# Tuning a helical minibinder against a MarR-type domain

Target sequence: MSAARPEPPDYVDEMMAVLVGRGADRAAEAKALAYRIRRLAHRLETEIKRELAPLGIDLCELELLACLIRTEPDHRLSAGQLVADLQLTSGAVTNRVRQLEQKGWVTRDFDPSDRRSVLVTLTPAGEKRAMEVFAVKTDTEHAVLSALSPPTQRRINNDLRTVLLSLENP

Starting binder sequence: MSSSGSGSRWQRYMRYRRARRRAIIIASKLEKDLRRRMRRGEITPEEADRVVNAAIARARARGGLEGDFLVNFLETARATLRWLAR

Here is the predicted structure of the unmutated complex.
Amino acid sequence: MSAARPEPPDYVDEMMAVLVGRGADRAAEAKALAYRIRRLAHRLETEIKRELAPLGIDLCELELLACLIRTEPDHRLSAGQLVADLQLTSGAVTNRVRQLEQKGWVTRDFDPSDRRSVLVTLTPAGEKRAMEVFAVKTDTEHAVLSALSPPTQRRINNDLRTVLLSLENP
Amino acid sequence: MSSSGSGSRWQRYMRYRRARRRAIIIASKLEKDLRRRMRRGEITPEEADRVVNAAIARARARGGLEGDFLVNFLETARATLRWLAR
């Protein structure tokens, strides 16, 4: 009978108890960390989707709006730039742009210097909606992570950055 | 003060989230309904604008957290409907 814990176990604690019982102690901390990262990422995405559903916008549309709002001063990108930025097929981008245009949040124009290029621009209503969507997303992220103090969040950000940089600069 | 304060902050945040979600649902339903009726010619853009303005006025008069959220999301609905009517 192990000593009582001051906090309740989570699912990862239960999984790790099974693995340690099988003699798989090597890298136990890394495995627990990886499980928690995956579970938290999934939960965060689920909560964001839940909060955005009443607005009738999916995560892909959110990312498209993000690309546009970041592009100063006009909030405008070509369809080709959106394909590259979002790493989607041309058809998937076209479909999303059409849906956002029907909602009144973007408009499409042909580039006057190249009629084969389509330019996508936020409308004034689209700009307001994008800001609302990001505020909802930010508040959700803040709430999910609020069990951690700001100093602790900073430490975790630094440690995660170290790992991500190692993967990006092999 | 620790557990009492922590629970109180979480309860305030959950009320905040709930109020925002309710406001989004209300404003989105109104926007979709007015958009459909405008598209079908059942109301004019000017009539739709008046309905939204009345909803904003009621949300302002209600006040509080939900009322403030309602004003914000209804103003976006108004901007959307005005754009679509052009």
């Amino acid at each position: 009978m192990s000593a009582a814990r001051p906090e309740p176990p989570d699912y990862v604690d239960e999984m790790m108890a099974v693995l340690v019982g099988r003699g798989a102690d090597r890298a136990a901390e890394a495995k627990a960390l990886a499980y928690r990262i995956r579970r938290l990422a999934h939960r965060l995405e689920t909560e964001i989707k839940r909060e955005l559903a009443p607005l009738g916008i999916d995560l892909c549309e959110l990312e498209l709006l993000a690309c546009l709002i970041r592009t100063e001063p006009d909030h405008r990108l070509s369809a080709g730039q959106l394909v590259a930025d979002l790493q989607l097929t041309s058809g998937a981008v076209t479909n999303r742009v059409r849906q956002l245009e029907q909602k009144g949040w973007v408009t499409r124009d042909f580039d006057p210097s190249d009629r084969r290029s389509v330019l996508v621009t936020l409308t004034p209503a689209g700009e307001k909606r994008a800001m609302e969507v990001f505020a909802v997303k930010t508040d959700t992220e803040h709430a999910v992570l609020s069990a951690l103090s700001p100093p602790t969040q900073r430490r975790i950000n630094n440690d995660l950055r170290t790992v991500l940089l190692s993967l990006e600069n092999p | 003060m620790s557990s009492s304060g922590s629970g109180s902050r979480w309860q305030r945040y959950m009320r905040y989230r709930r109020a925002r979600r309710r406001a989004i649902i209300i404003a989105s339903k109104l926007e979709k309904d007015l958009r459909r009726r405008m598209r079908r010619g059942e109301i004019t853009p000017e009539e739709a604008d008046r309905v939204v303005n009345a909803a904003i006025a009621r949300a302002r008069a209600r006040g509080g957290l939900e009322g403030d959220f309602l004003v914000n999301f209804l103003e976006t609905a108004r901007a959307t409907l005005r754009w679509l009517a052009r």

The target was an HTH MarR-type domain-containing protein from Actinomycetes. Helix 1 of the 86-residue binder lay across target residues Glu47 to Leu55 and Val136 to Ala143. Binder helix 3 met the target's Ala125 to Glu132 stretch and the loop at Gly104 and Trp105.

Nothing was measured in a lab: all structures were modelled, and each effect was called from a computed assessment of the interface. Every design was compared with its parent, the best design up to that point.

## The arginines of helix 1 and their surroundings

The first design was R21E+W83L. Binder Arg21 had packed on target Pro54 and hydrogen-bonded to the backbone of Arg50, despite their like charges, while Trp83 rested on target Gly104, Thr123 and Pro124. The pair was predicted to destabilize the complex severely, leaving no reliable pose. Glutamate may have been repelled by target Glu51, or leucine may have covered too little of the loop.

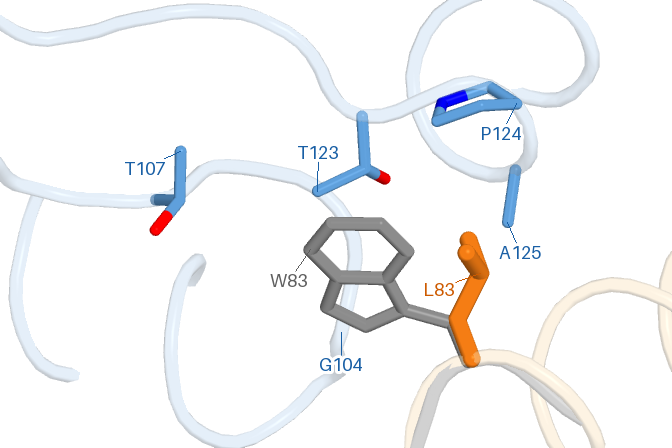
W83L laid onto the parent's pose near target Gly104, Thr123 and Pro124, with the old side chain gray, the new one orange and target residues blue. Here and below, any dashes link polar atoms that lie close in one sampled model; the text goes by what most predictions agree on, which may be fewer bonds.

In R20T+N72S, the binder gave up Arg20, which had formed salt bridges with target Glu51 and Asp139 and packed on Val136, and Asn72, which only grazed target Glu132. This was predicted to be strongly deleterious. The binder could not be placed with confidence, plausibly because threonine lacks arginine's reach and charge.

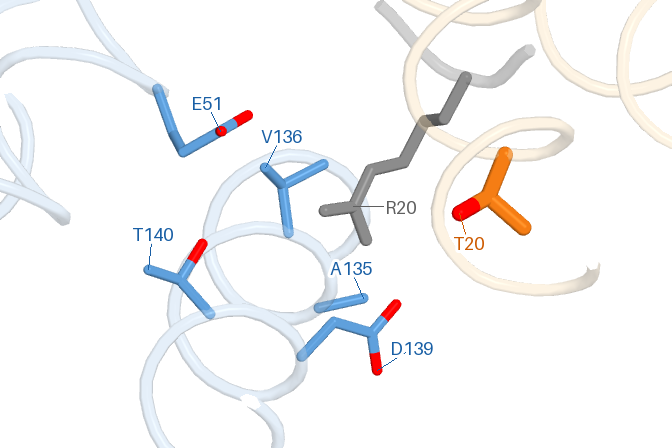
R20T beside target Glu51, Val136 and Asp139.

Y16H+R17E altered neighbors on helix 1. Tyr16 had hydrogen-bonded to target Asp139, and Arg17 had paired with target Glu47 and Glu51 while sitting close to Arg50. The changes were predicted to destabilize the complex greatly. With no dependable structure, one could only suspect that a new carboxylate suited this acidic patch poorly.

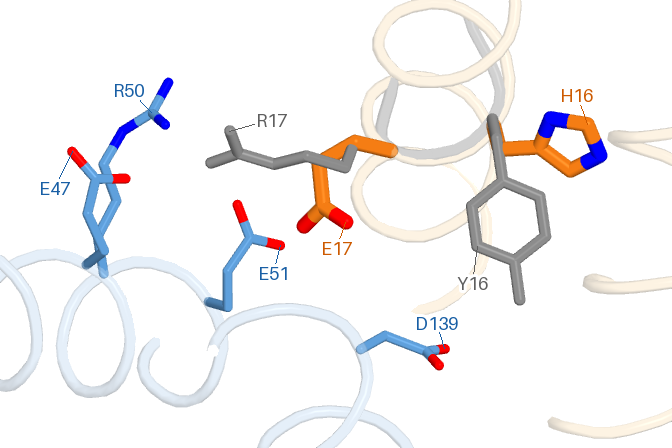
R17E and Y16H on the parent's pose, with target Glu47, Arg50, Glu51 and Asp139.

R17I+E75H replaced the same arginine, along with binder Glu75, which had brushed target Lys128. It was predicted to be highly deleterious, and the pose became uncertain. Branched isoleucine may have fitted badly, though the histidine could also have been responsible.

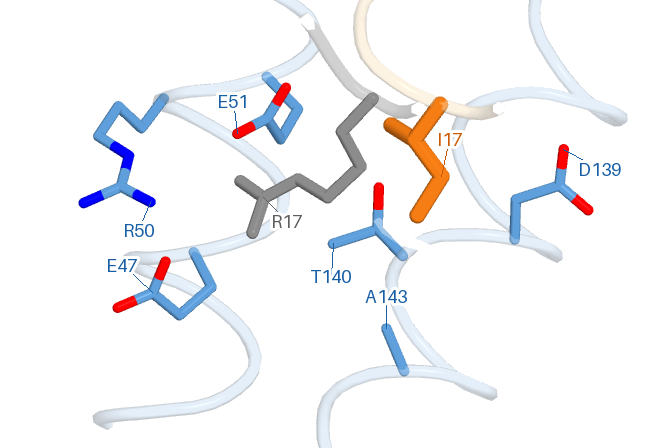
R17I among target Glu47, Glu51, Asp139 and Ala143.

Next came R20W+I24L, at the salt-bridging Arg20 and at Ile24, which had leaned on target Pro54 and Leu55. These were predicted to destabilize the complex sharply, and no convincing arrangement emerged. Putting a bulky, uncharged ring between target carboxylates seemed a likelier cause than exchanging one aliphatic residue for another.

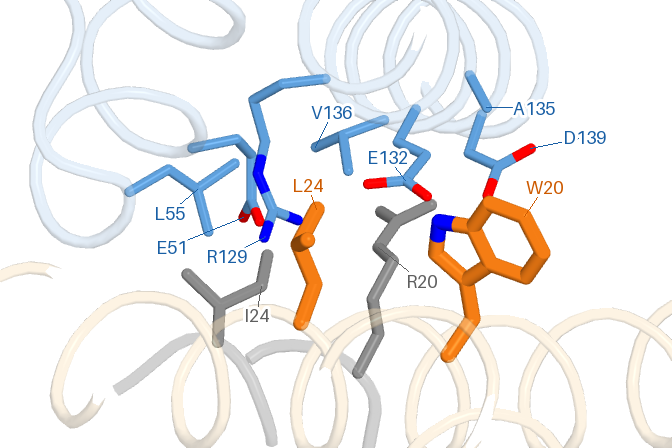
R20W and I24L near target Glu51, Leu55, Val136 and Asp139.

## The ends and middle of the interface

W10E+T80I changed binder Trp10, in faint contact with target Ala143 and Ser146, and Thr80, which had hydrogen-bonded to target Trp105. The design was predicted to be beneficial and became the parent. Ile80 packed on target Ala125 and Arg129, while Glu10 found no steady partner. Binder Tyr13 and Leu84 gained packing on target His142 and Lys103, respectively. Arg17 moved away from target Arg50, Arg20 lost its bridge to target Glu51, and Arg21 lost its backbone hydrogen bond. Added nonpolar contact probably outweighed those lost bonds, but neither substitution was tested alone.

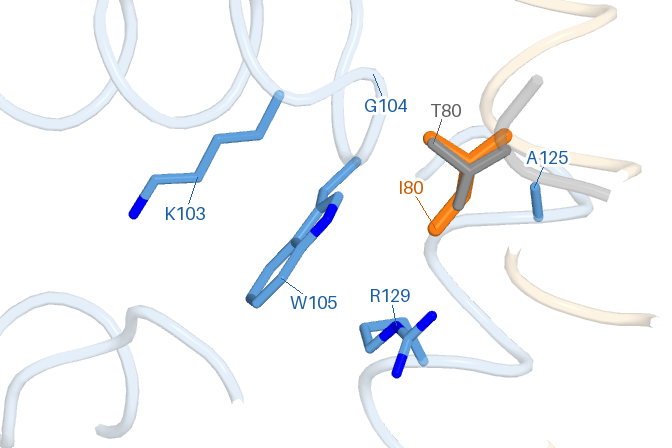
T80I beside target Trp105, Ala125 and Arg129.

R21Q+F73L acted on binder Arg21, now salt-bridged to target Glu51 and still near Arg50, and Phe73, which lay against target Glu132. The combination was predicted to be very deleterious and gave no trustworthy pose. Losing the charge pair, the aromatic face or both could explain it.

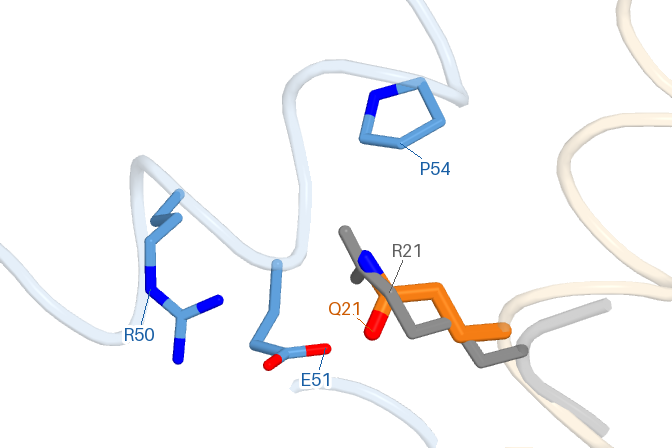
R21Q near target Arg50, Glu51 and Pro54.

In S28D+T76S, binder Ser28 had hydrogen-bonded to the backbone of target Pro54. Thr76 had nestled among target Lys128, Arg129 and Glu132, hydrogen-bonding to the last. Together the substitutions were predicted to destabilize the complex markedly, leaving the binder's position unresolved. Aspartate cannot ordinarily donate a hydrogen bond to a carbonyl, and serine lacks the methyl that threonine probably used for packing.

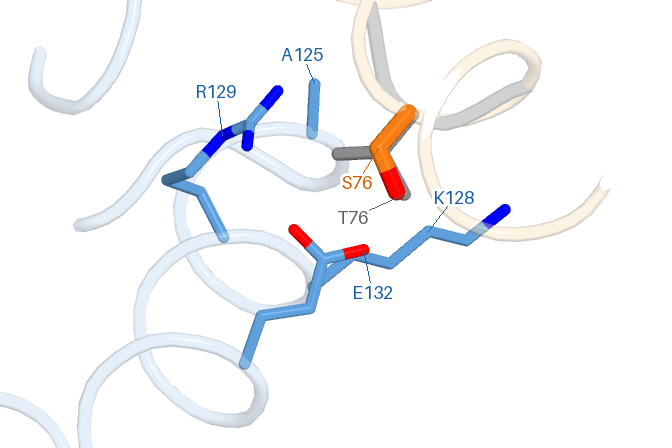
T76S on the parent's pose, with target Ala125, Lys128, Arg129 and Glu132.

R17A+A77S replaced Arg17, which in this parent merely packed on target Ala143, and Ala77, which just reached target Arg129. The pair was predicted to stabilize the complex substantially and was carried forward. Ala17 settled against target Asp139, and Ser77 hydrogen-bonded to target Arg129. Binder Glu10 gained a hydrogen bond to target His142, and Arg21 and Ile24 gained packing on target Glu51 and Glu132, respectively. Ser28 lost its backbone bond, and Arg20 its packing on target Asp139.

Alanine may have let helix 1 sit closer than the larger glutamate or isoleucine could. Those were tried on a different parent, however, and Ser77 may have supplied much of the gain.

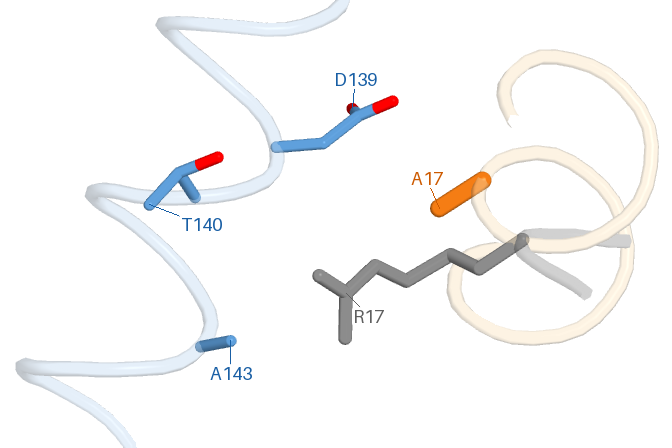
R17A beside target Asp139, Thr140 and Ala143.

## Around target Leu55, Arg129 and Glu132

F73D+A79D altered binder Phe73, which packed on target Glu132 and made a backbone hydrogen bond to Arg129, and Ala79, which hardly touched target Ala125. It was predicted to be severely deleterious, with no credible docking. Asp73 would have swapped a ring for a negative charge beside target Glu132, and aspartates also tend to weaken helices.

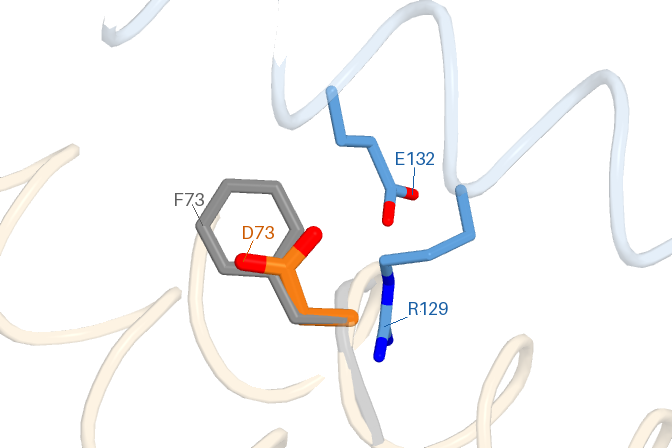
F73D on the parent's pose, with target Arg129 and Glu132.

I24L+S28V involved binder Ile24, packed on target Leu55, Glu132, Val133 and Val136, and Ser28, now resting on Leu55. This design was predicted to stabilize the complex and became the parent. Leu24 exchanged contact with target Val136 for Arg129, and Val28 stayed on target Leu55. Binder Arg21 picked up target Val136 and a hydrogen bond to the Glu51 backbone. With the serine's hydrogen bond already gone, valine probably suited this nonpolar patch better. The result also pointed to tryptophan as the problem in R20W+I24L.

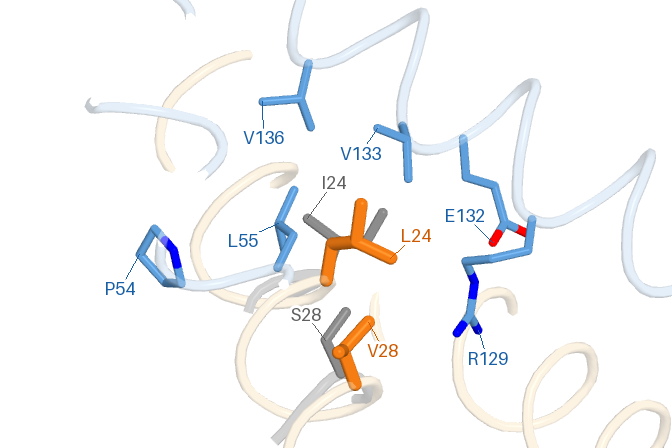
I24L and S28V against target Leu55, Arg129, Glu132, Val133 and Val136.

F73Y+S77Q enlarged Phe73, still against target Glu132, and Ser77, the hydrogen-bond partner of target Arg129. The pair was predicted to be deleterious, though less drastically than the earlier setbacks. Tyr73 kept the phenylalanine's contacts, but Gln77 only skimmed target Arg129, and binder Arg20 lost its packing on target Ala135. Glutamine was perhaps too long to reproduce the serine's bond.

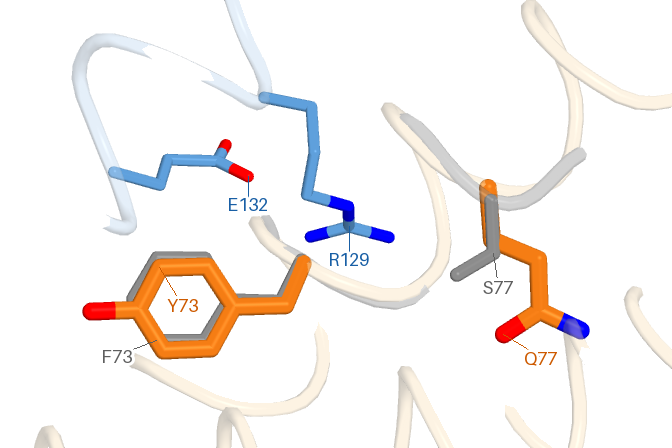
F73Y and S77Q beside target Arg129 and Glu132.

## From target His142 across to Lys103

In Y13L+I80D, binder Tyr13 had packed on target Asp139 and His142 and hydrogen-bonded to Asp139, while Ile80 covered target Ala125 and Arg129. The design was predicted to destabilize the complex heavily, and no clear pose survived. Leucine has no hydroxyl to offer, and aspartate probably could not replace nonpolar packing, even beside an arginine.

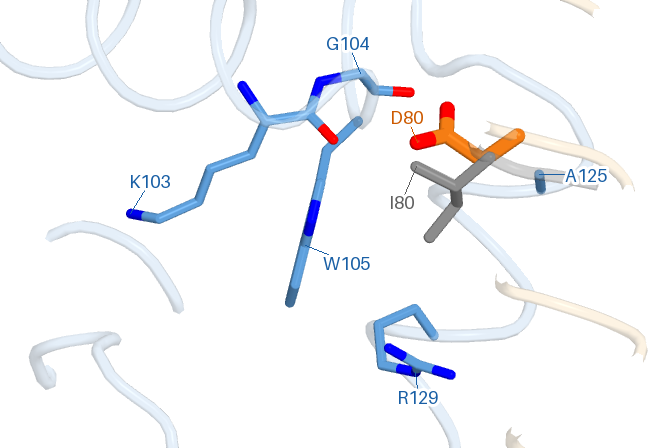
I80D on the parent's pose, with target Trp105, Ala125 and Arg129.

E10L+R20E removed Glu10, hydrogen-bonded to target His142, and Arg20, which bridged to target Asp139 and packed on Ala135. It was predicted to be strongly deleterious, with the binding mode left in doubt. Charge reversal beside target Asp139 was the obvious suspect, consistent with threonine and tryptophan also faring badly at binder position 20.

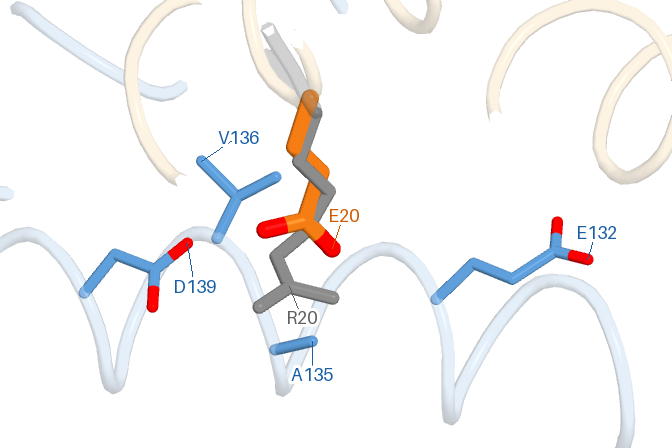
R20E on the parent's pose, with target Glu132, Ala135, Val136 and Asp139.

E31Y+T76W put aromatics in place of binder Glu31, salt-bridged to target Arg129, and Thr76, still tucked against target Lys128, Arg129 and Glu132. This was predicted to destabilize the complex severely. No placement was reliable, but tyrosine could not keep the salt bridge, and tryptophan may have overfilled the threonine's niche.

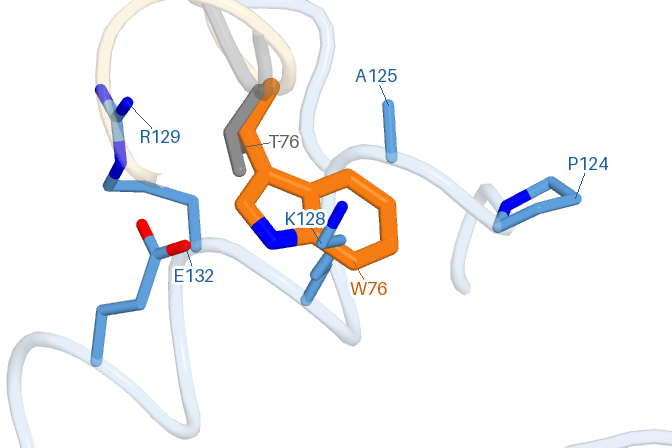
T76W on the parent's pose, with target Ala125, Lys128, Arg129 and Glu132.

E31D+R35A shortened the same glutamate and binder Arg35, which had packed on target Lys103. The design was predicted to be about neutral, so the parent was kept. Asp31 retained the bridge to target Arg129, while Ala35 made no lasting contact. Charge apparently mattered more than length at position 31, and Arg35 seemed dispensable.

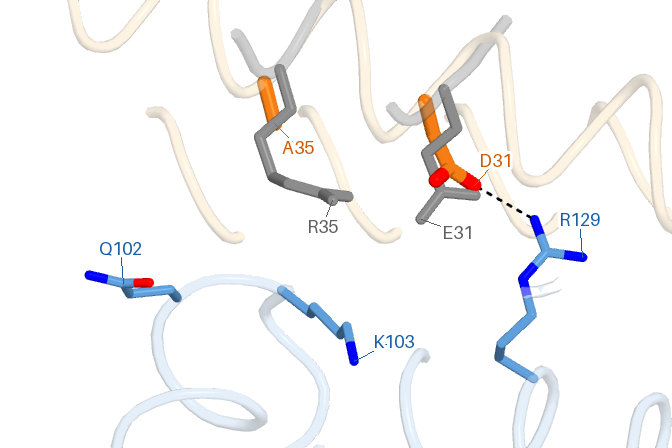
E31D and R35A near target Gln102, Lys103 and Arg129.

## What the target wants from a binder

The best design carried W10E+R17A+I24L+S28V+A77S+T80I. It had a confidently modelled interface and was predicted to form a much more stable complex than the starting binder.

Final binder sequence: MSSSGSGSREQRYMRYARARRRALIIAVKLEKDLRRRMRRGEITPEEADRVVNAAIARARARGGLEGDFLVNFLETSRAILRWLAR

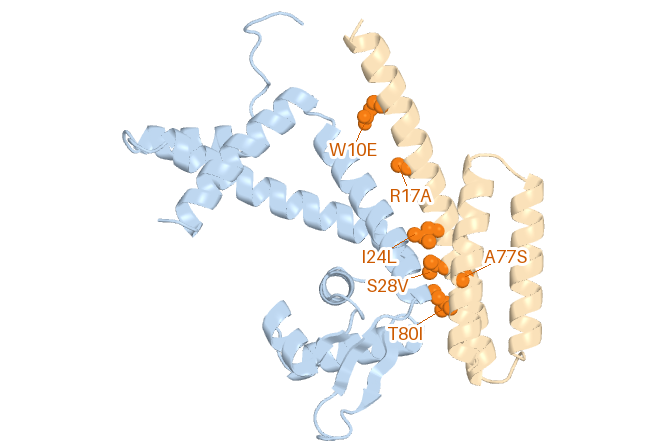
The final complex, with the target pale blue, the binder pale orange and the substituted side chains as orange spheres.

Because substitutions came in pairs, single-position preferences remained inferences. On binder helix 1, the predictions favored Arg20 and Arg21 facing target Asp139 and Glu51, a small residue at 17, and Tyr13 and Glu10 reaching toward target His142. They also favored aliphatic residues at 24 and 28 over target Leu55, and a carboxylate at 31 for target Arg129.

On helix 3, they favored an aromatic at 73 against target Glu132, snug threonine at 76, a short hydroxyl side chain at 77 for target Arg129, and nonpolar Ile80 over target Ala125. Trp83 and Leu84 covered the target's Gly104 loop.

The predictions argued against acids facing the target's acidic residues (binder positions 17, 20, 21 and 73), aspartate at the packing positions 28 and 80, tryptophan at 20 or 76, and even trimming Thr76 to serine.